# Mutating a minibinder against a PTS EIIA type-1 domain-containing protein

Target sequence: MFFKKKVKVEAKKGIVTVAKGSLKPITEVEDQVFASKAMGDGYAVAPTEGTICAPASGTIGSIFPTKHAITMVANDGKEIMVHMGIDTVNLKGEGFTSKVKEGQKVVAGEPIALMDLQAIAPKVPSTDVMVIFLNLDGQSVEVKTGPCELAEEDRINVA

Starting binder sequence: SQPEKPIEVLKQLFKKYPRFKHLERQIQKVVKKYEKLKKAKLSKKERQRRENKLVRKLARIFVRLMFELSLE

The predicted pose of the binder on its target:
């Protein structure tokens, strides 16, 4: 008797949700710089768990010294900032763990950071994780709001 | 992709953080380019292309400001 090995083809295509929680449009975050879309359209997740993943396949750019923000360039050329929480720069790295390095190639859904939500939440106005697209040329971000899993496909459309 | 909104946001941020004069000078260069662009005779498509380029530069300056704030 022999076991047939299944080849599982896993493909996370496009943009995925960066955290488990409540998915919402960027306009609903508690920071007018981000909510106004002045620096780009995007989406946010109010997270219920601290694992944060890459929103797209691509390459990690900068990891901020305070570890609350990470930039990347997607394989299709989209420039993306993942900003974890509001006013979280003031935590000076407390509660944040990076799971990647600058220049690292990542696939959509790959863990890139951990937020200690219990430590962070009482110290800031919001733990919302914001995904900002910095170079959309006339495109906008459409979001199917509501509860989401980590790395969920087909909830975010950039068109 | 209109440069007015991000210019306004960044000007307010530089009032709050006046110590980043090198970035503020970069914003003023973008403002000058935008003022010239508003007066230029261009097709709608070419105007939009140039405005998008200015917005992308403003967004990168914003990310740089946030990065420099994180160093403090």
């Amino acid at each position: 008797m022999f076991f047939k090995k299944k080849v599982k083809v896993e493909a996370k295509k496009g943009i995925v949700t960066v955290a488990k929680g409540s998915l919402k449009p960027i306009t609903e975050v508690e920071d007018q710089v981000f909510a106004s879309k002045a620096m780009g359209d995007g989406y946010a997740v109010a997270p219920t768990e601290g694992t944060i993943c890459a929103p797209a396949s691509g390459t990690i750019g900068s990891i901020f010294p305070t570890k609350h923000a990470i930039t990347m360039v997607a394989n299709d050329g989209k420039e993306i900032m993942v900003h974890m929480g509001i006013d979280t720069v003031n935590l000076k790295g407390e509660g944040f763990t990076s799971k990647v390095k600058e220049g690292q190639k990542v696939v959509a859904g790959e863990p890139i950071a951990l937020m200690d939500l219990q430590a962070i939440a009482p110290k800031v106005p919001s733990t919302d994780v914001m995904v900002i697209f910095l170079n959309l040329d006339g495109q906008s971000v459409e979001v199917k709001t509501g509860p989401c899993e980590l790395a969920e496909e087909d909830r975010i459309n950039v068109a | 992709s209109q440069p007015e909104k991000p210019i306004e946001v960044l000007k307010q941020l530089f009032k709050k953080y006046p110590r980043f004069k090198h970035l503020e000078r970069q914003i003023q260069k973008v403002v000058k380019k935008y003022e010239k662009l508003k007066k230029a005779k261009l097709s709608k498509k070419e105007r939009q292309r140039r405005e998008n380029k200015l917005v992308r530069k403003l967004a990168r300056i914003f990310v740089r400001l946030m990065f420099e704030l994180s160093l403090e």

All structures and binding changes here are computed predictions, not laboratory measurements.

## Trial 1

Problem: Binder Leu71, at the end of helix 3, rests against target Pro65. What does the polar substitution p.Leu71Asn do?

Solution: It is predicted to be neutral, and the starting design remains the running best. Asn71 still meets Pro65, and binder Asn52 gains a hydrogen bond to target Asp137. Leucine's hydrophobicity seems dispensable here.

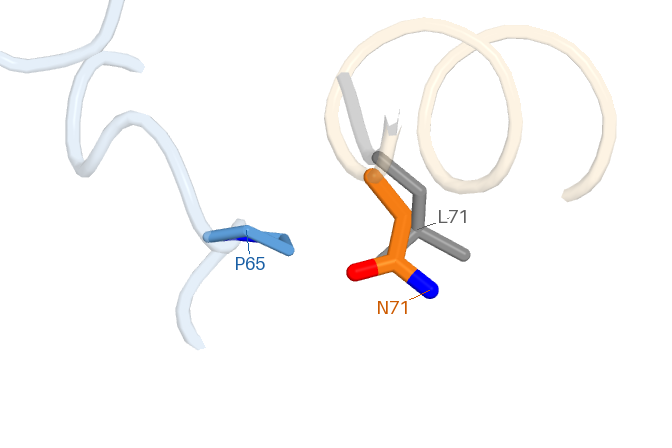
The p.Leu71Asn site beside target Pro65, with the old side chain gray, the new one orange and the target blue. These views use one predicted model apiece and draw its polar contacts as dashes; the text goes by what most predictions agree on, which may be fewer bonds.

## Trial 2

Problem: Binder Asn52, in helix 3, touches target Asp137. How does p.Asn52Glu fare?

Solution: Predicted affinity decreases sharply. Glu52 brings a negative charge close to Asp137, and the contacts lost include binder Arg56's salt bridge to that aspartate. Charge repulsion is the likely cause.

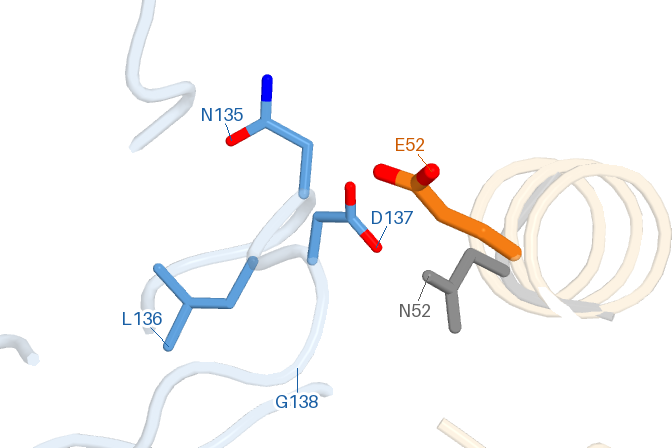
The p.Asn52Glu site with target Asn135, Leu136, Asp137 and Gly138.

## Trial 3

Problem: The binder's N-terminal Ser1 grazes target Leu136 and Gly138. What follows from p.Ser1Met?

Solution: The mutation is predicted to be tolerated, but is not kept. Met1 lies against target Lys37 and Ala38, while binder Lys5, Pro6 and Met66 lose contact with target Ala38, Met39 and Met81, respectively. Gains and losses may cancel.

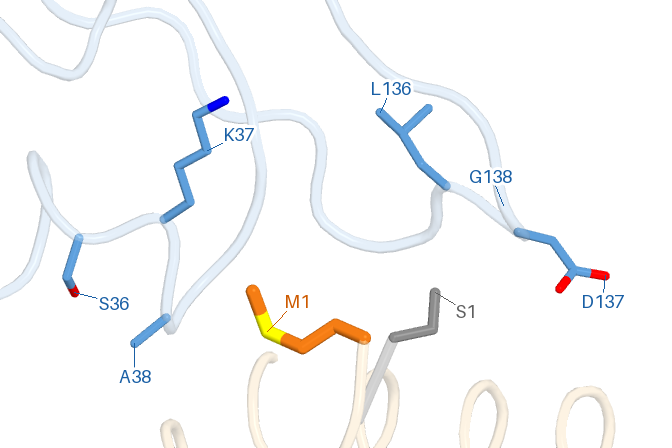
The p.Ser1Met site with target Lys37, Ala38, Leu136 and Gly138.

## Trial 4

Problem: Binder Ser70, in helix 3, sits against target Phe64 and Thr66. What happens when p.Ser70Gly removes its side chain?

Solution: This is predicted to be severely damaging. The binder cannot be placed reliably, so its new contacts are unknown. Glycine may both sacrifice the local fit and loosen the helix end.

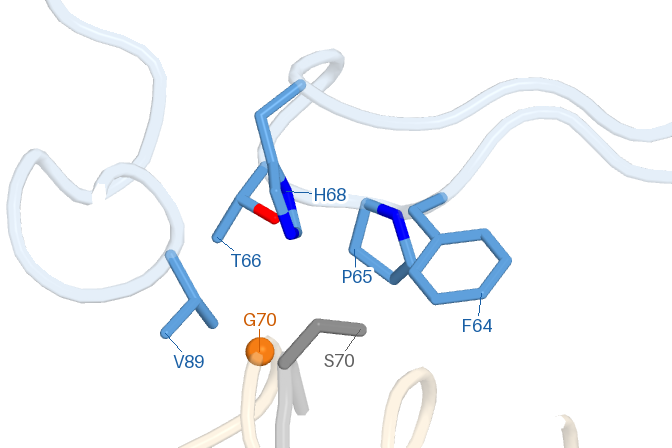
The p.Ser70Gly variant overlaid on the earlier pose, near target Phe64, Thr66 and His68.

## Trial 5

Problem: Binder Val63, in helix 3, contacts target Leu134. What is the effect of p.Val63Gly?

Solution: It is expected to reduce affinity greatly. Gly63 only brushes target Met39 and Met81. Binder helix 1 loses contacts with target Ala38 and Met39, though its Leu13 now reaches target Val33. Valine probably fills a hydrophobic space and supports the helix better than flexible glycine.

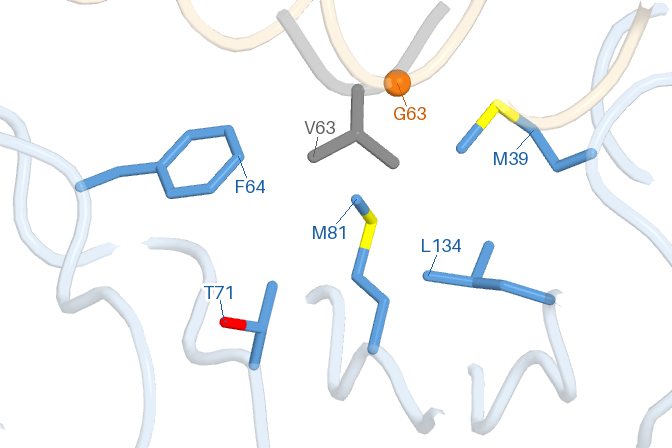
The p.Val63Gly site with target Met39, Phe64, Met81 and Leu134.

## Trial 6

Problem: The mutation p.Ser70Tyr puts an aromatic ring where the binder's serine meets target Phe64 and Thr66. How does the design respond?

Solution: Predicted affinity decreases steeply, and the modelled arrangement is too uncertain to read contacts from. Tyrosine may be too bulky. Together with the glycine result, this suggests that the position suits a small side chain.

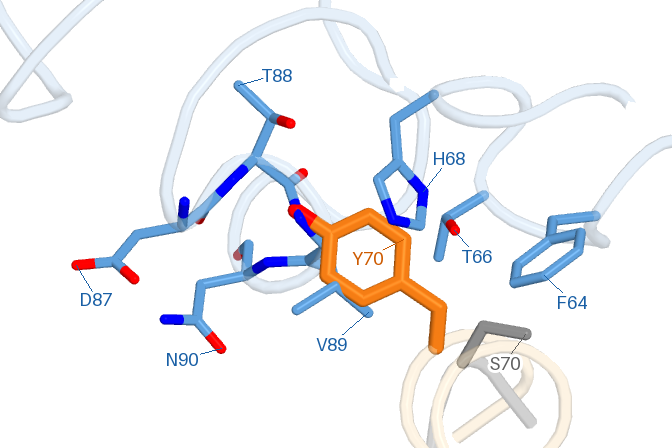
The p.Ser70Tyr variant overlaid on the earlier pose, near target Phe64, Thr66, His68 and Val89.

## Trial 7

Problem: Binder Lys5, in helix 1, lies against target Ala38. What does p.Lys5Tyr do?

Solution: It is expected to hurt. Tyr5 keeps the Ala38 contact and adds target Ser36, while binder Asn52 hydrogen-bonds to target Asp137. These contacts do not explain the decline, though losing lysine's charge or flexibility might.

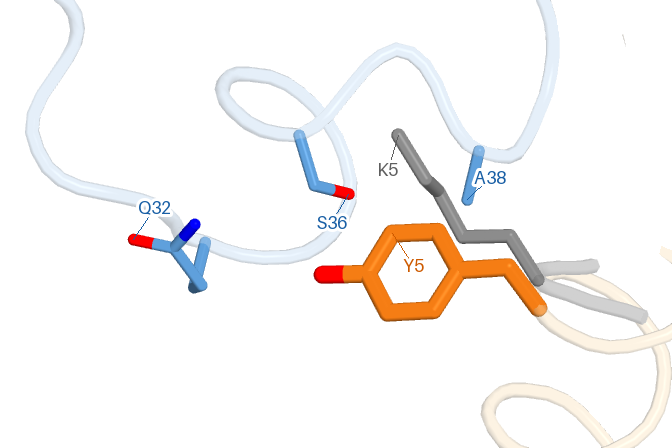
The p.Lys5Tyr site with target Gln32, Ser36 and Ala38.

## Trial 8

Problem: Binder Phe67, in helix 3, spans target Ser62, Phe64 and Pro65. How does p.Phe67Leu compare?

Solution: It is predicted to be deleterious. Leu67 reaches only Phe64, and a new hydrogen bond from binder Asn52 to target Asp137 does not compensate. The broad aromatic ring probably covers this patch better than leucine can.

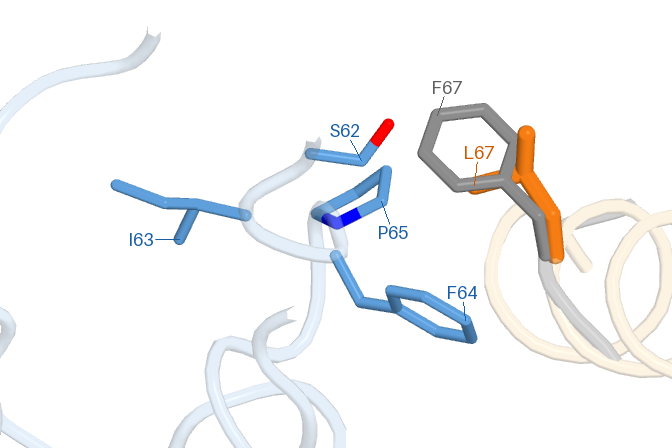
The p.Phe67Leu site with target Ser62, Ile63, Phe64 and Pro65.

## Trial 9

Problem: The running best is still the starting design, whose Leu71 touches target Pro65. What comes of adding a positive charge with p.Leu71Lys?

Solution: Predicted affinity increases, and this variant becomes the running best. Lys71 hardly reaches Pro65, and binder Asn52 trades its packing against target Asp137 for a hydrogen bond. That bond also appears in neutral and deleterious variants, so the contacts do not explain the gain. Lysine may suit an exposed helix end by being both more soluble than leucine and more helix-friendly than asparagine.

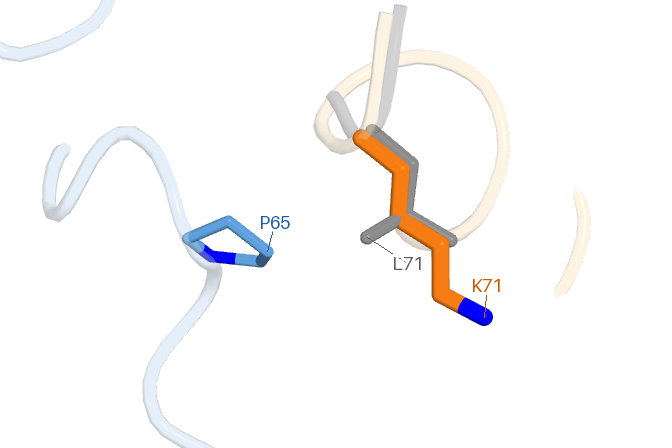
The p.Leu71Lys site with target Pro65.

## Trial 10

Problem: Binder Met66, in helix 3, nestles among target Phe34, Phe64 and Met81. What does p.Met66Phe do?

Solution: It is predicted to be strongly deleterious and is dropped. No dependable model of the complex emerges. In this design, a rigid ring may not fit where flexible methionine does.

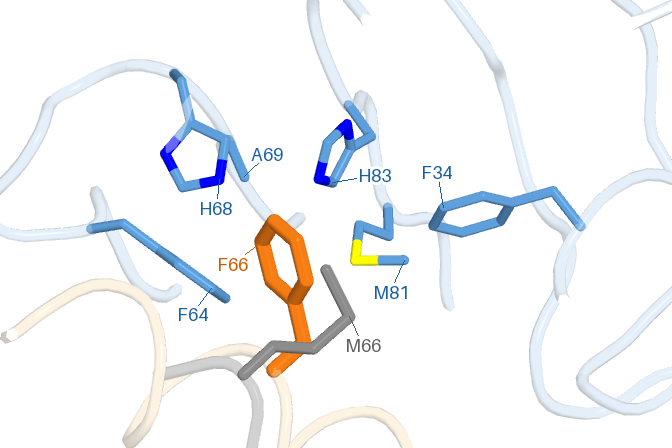
The p.Met66Phe variant overlaid on the earlier pose, near target Phe34, Phe64, Met81 and His83.

## Trial 11

Problem: Binder Ala40 lies in a loop and makes no consistent contact with the target. What is the effect of p.Ala40Lys?

Solution: Predicted affinity is essentially unchanged, and the running best stands. Lys40 finds no lasting partner on the target either, which probably explains the indifference.

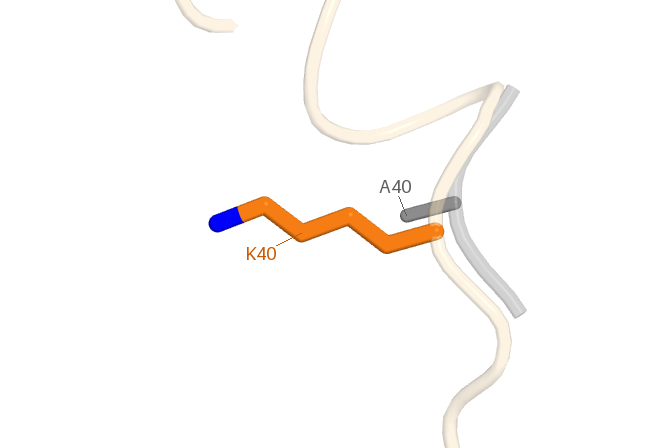
The p.Ala40Lys site, with no target residue near enough to show.

## Trial 12

Problem: Binder Ala59, in helix 3, touches target Met39 and Leu134. How does the much longer side chain of p.Ala59Arg fare?

Solution: It is expected to enhance affinity, and joins p.Leu71Lys in the running best. Arg59 keeps both contacts and hydrogen-bonds to the backbone of target Lys37 and Ala38. Its aliphatic stem probably suits the hydrophobic surface while its tip reaches backbone carbonyls.

Elsewhere, binder Ser1 gains a hydrogen bond to the backbone of target Gly138, and binder Asn52 reverts from bonding with target Asp137 to resting against it. Binder Pro6 and Leu10 lose touch with target Met39.

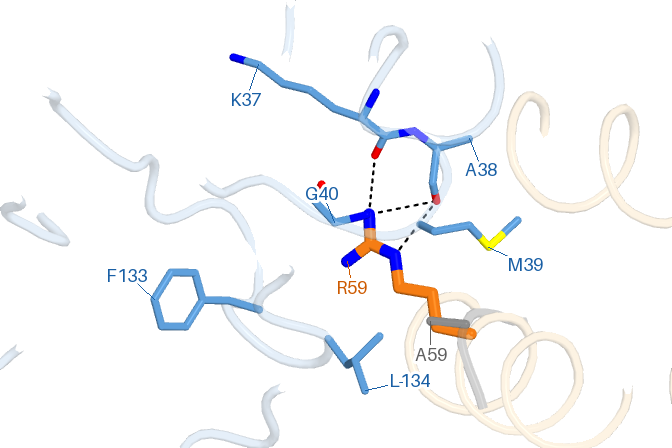
The p.Ala59Arg site with target Lys37, Ala38, Met39 and Leu134.

## Trial 13

Problem: The binder's C-terminal Glu72 hydrogen-bonds through its backbone to target Lys92. What does p.Glu72Asp change?

Solution: It is predicted to be neutral and is not carried forward. Asp72 makes the same bond, which presumably depends little on side-chain length.

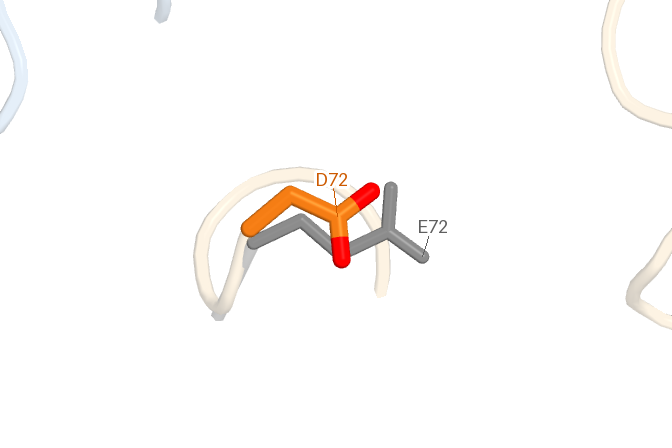
The p.Glu72Asp site, with no target residue near enough to show.

## Trial 14

Problem: With Arg59 in the binder, Met66 contacts only target Phe64. What does p.Met66Phe do in this setting?

Solution: Here it is predicted to be tolerated, with no clear gain, so methionine stays. Phe66 meets target Val33, Phe34, Met39 and Phe64. Among other shifts, binder Phe62 loses target Phe34 and binder Phe67 loses target Ser62, possibly offsetting the new contacts. Only p.Ala59Arg separates this variant from that of trial 10, so arginine may seat the binder in a way that leaves room for the ring.

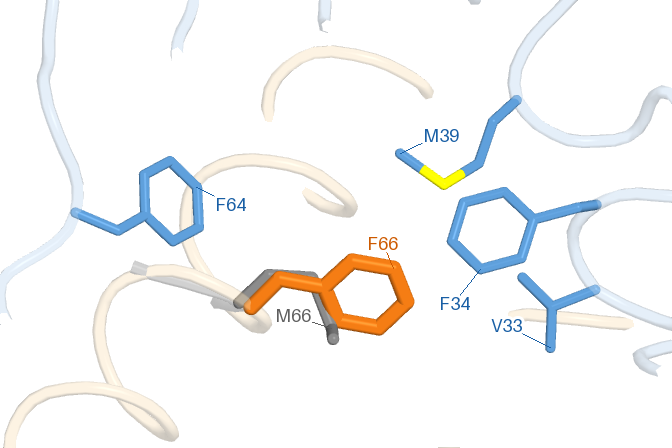
The p.Met66Phe site with target Val33, Phe34, Met39 and Phe64.

## Trial 15

Problem: Binder Phe62, in helix 3, presses against target Val33, Phe34 and Met39. What results from p.Phe62Gln?

Solution: Predicted affinity decreases. Gln62 retains only Met39, and the bond from binder Ser1 to target Gly138 is among the other losses. A polar amide is probably a poor substitute for a ring on this hydrophobic patch.

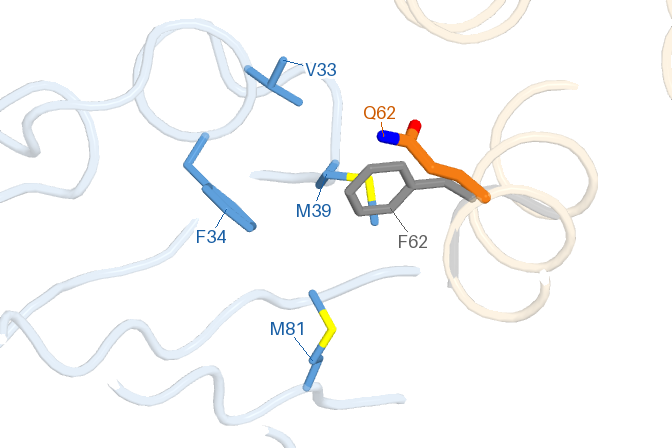
The p.Phe62Gln site with target Val33, Phe34, Met39 and Met81.

## Trial 16

Problem: Binder Lys5 still touches target Ala38. What does the aliphatic replacement p.Lys5Leu do?

Solution: It is expected to hurt badly. Leu5 keeps Ala38, but binder Val9 loses target Val33 and Met39, while binder Met66 and Lys71 gain target Met81 and Pro65, respectively. Helix 1 may shift. As with tyrosine, losing lysine's charge or flexibility could be responsible.

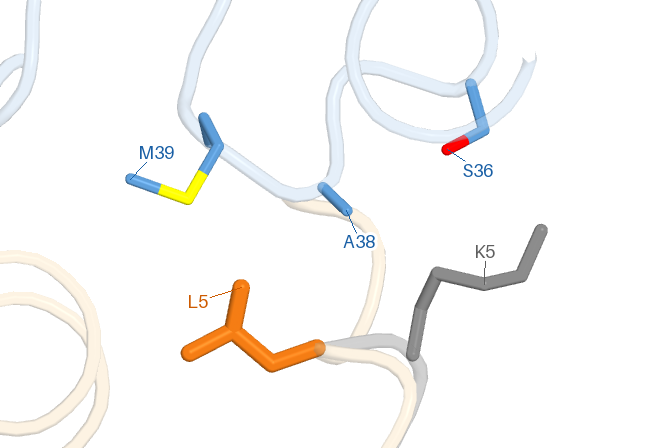
The p.Lys5Leu site with target Ser36, Ala38 and Met39.

## The final design

The overall best is p.Ala59Arg/p.Leu71Lys. Its predicted affinity is far higher than the starting design's, and its interface is modelled with confidence.

Final sequence: SQPEKPIEVLKQLFKKYPRFKHLERQIQKVVKKYEKLKKAKLSKKERQRRENKLVRKLRRIFVRLMFELSKE

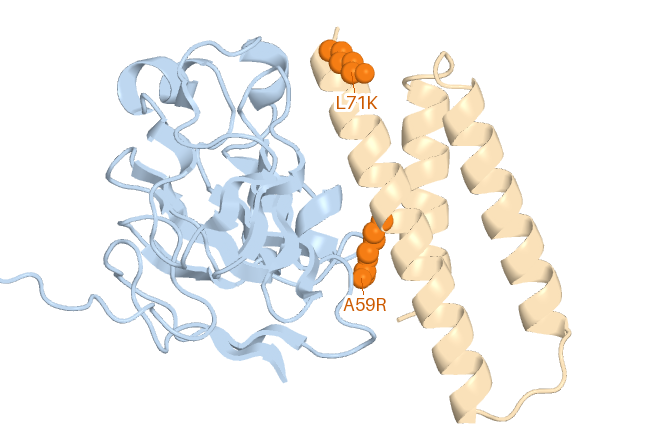
The final complex, with the target pale blue, the binder pale orange and the mutated side chains as orange spheres.

## What this target wants

The predictions favor a hydrophobic face on binder helix 3: aromatic Phe62 against target Val33, Phe34 and Met39, Val63 against target Phe64 and Leu134, and aromatic Phe67 across target Ser62, Phe64 and Pro65. Small Ser70 and flexible Met66 complete that face, with phenylalanine at 66 tolerated only alongside Arg59.

Around this core, they favor binder Arg59 reaching the backbone of target Lys37 and Ala38, neutral Asn52 beside target Asp137, and lysines at binder positions 5 and 71. Binder Arg56 and Arg60 form salt bridges with target Asp137 and Glu79, respectively, though no trial mutates them. Binder positions 1, 40 and 72 accept the substitutions tried.

In the binder, the predictions argue against a negative charge at 52, glycine at 63 or 70, a bulky ring at 70, removing the rings at 62 or 67, and tyrosine or leucine at 5.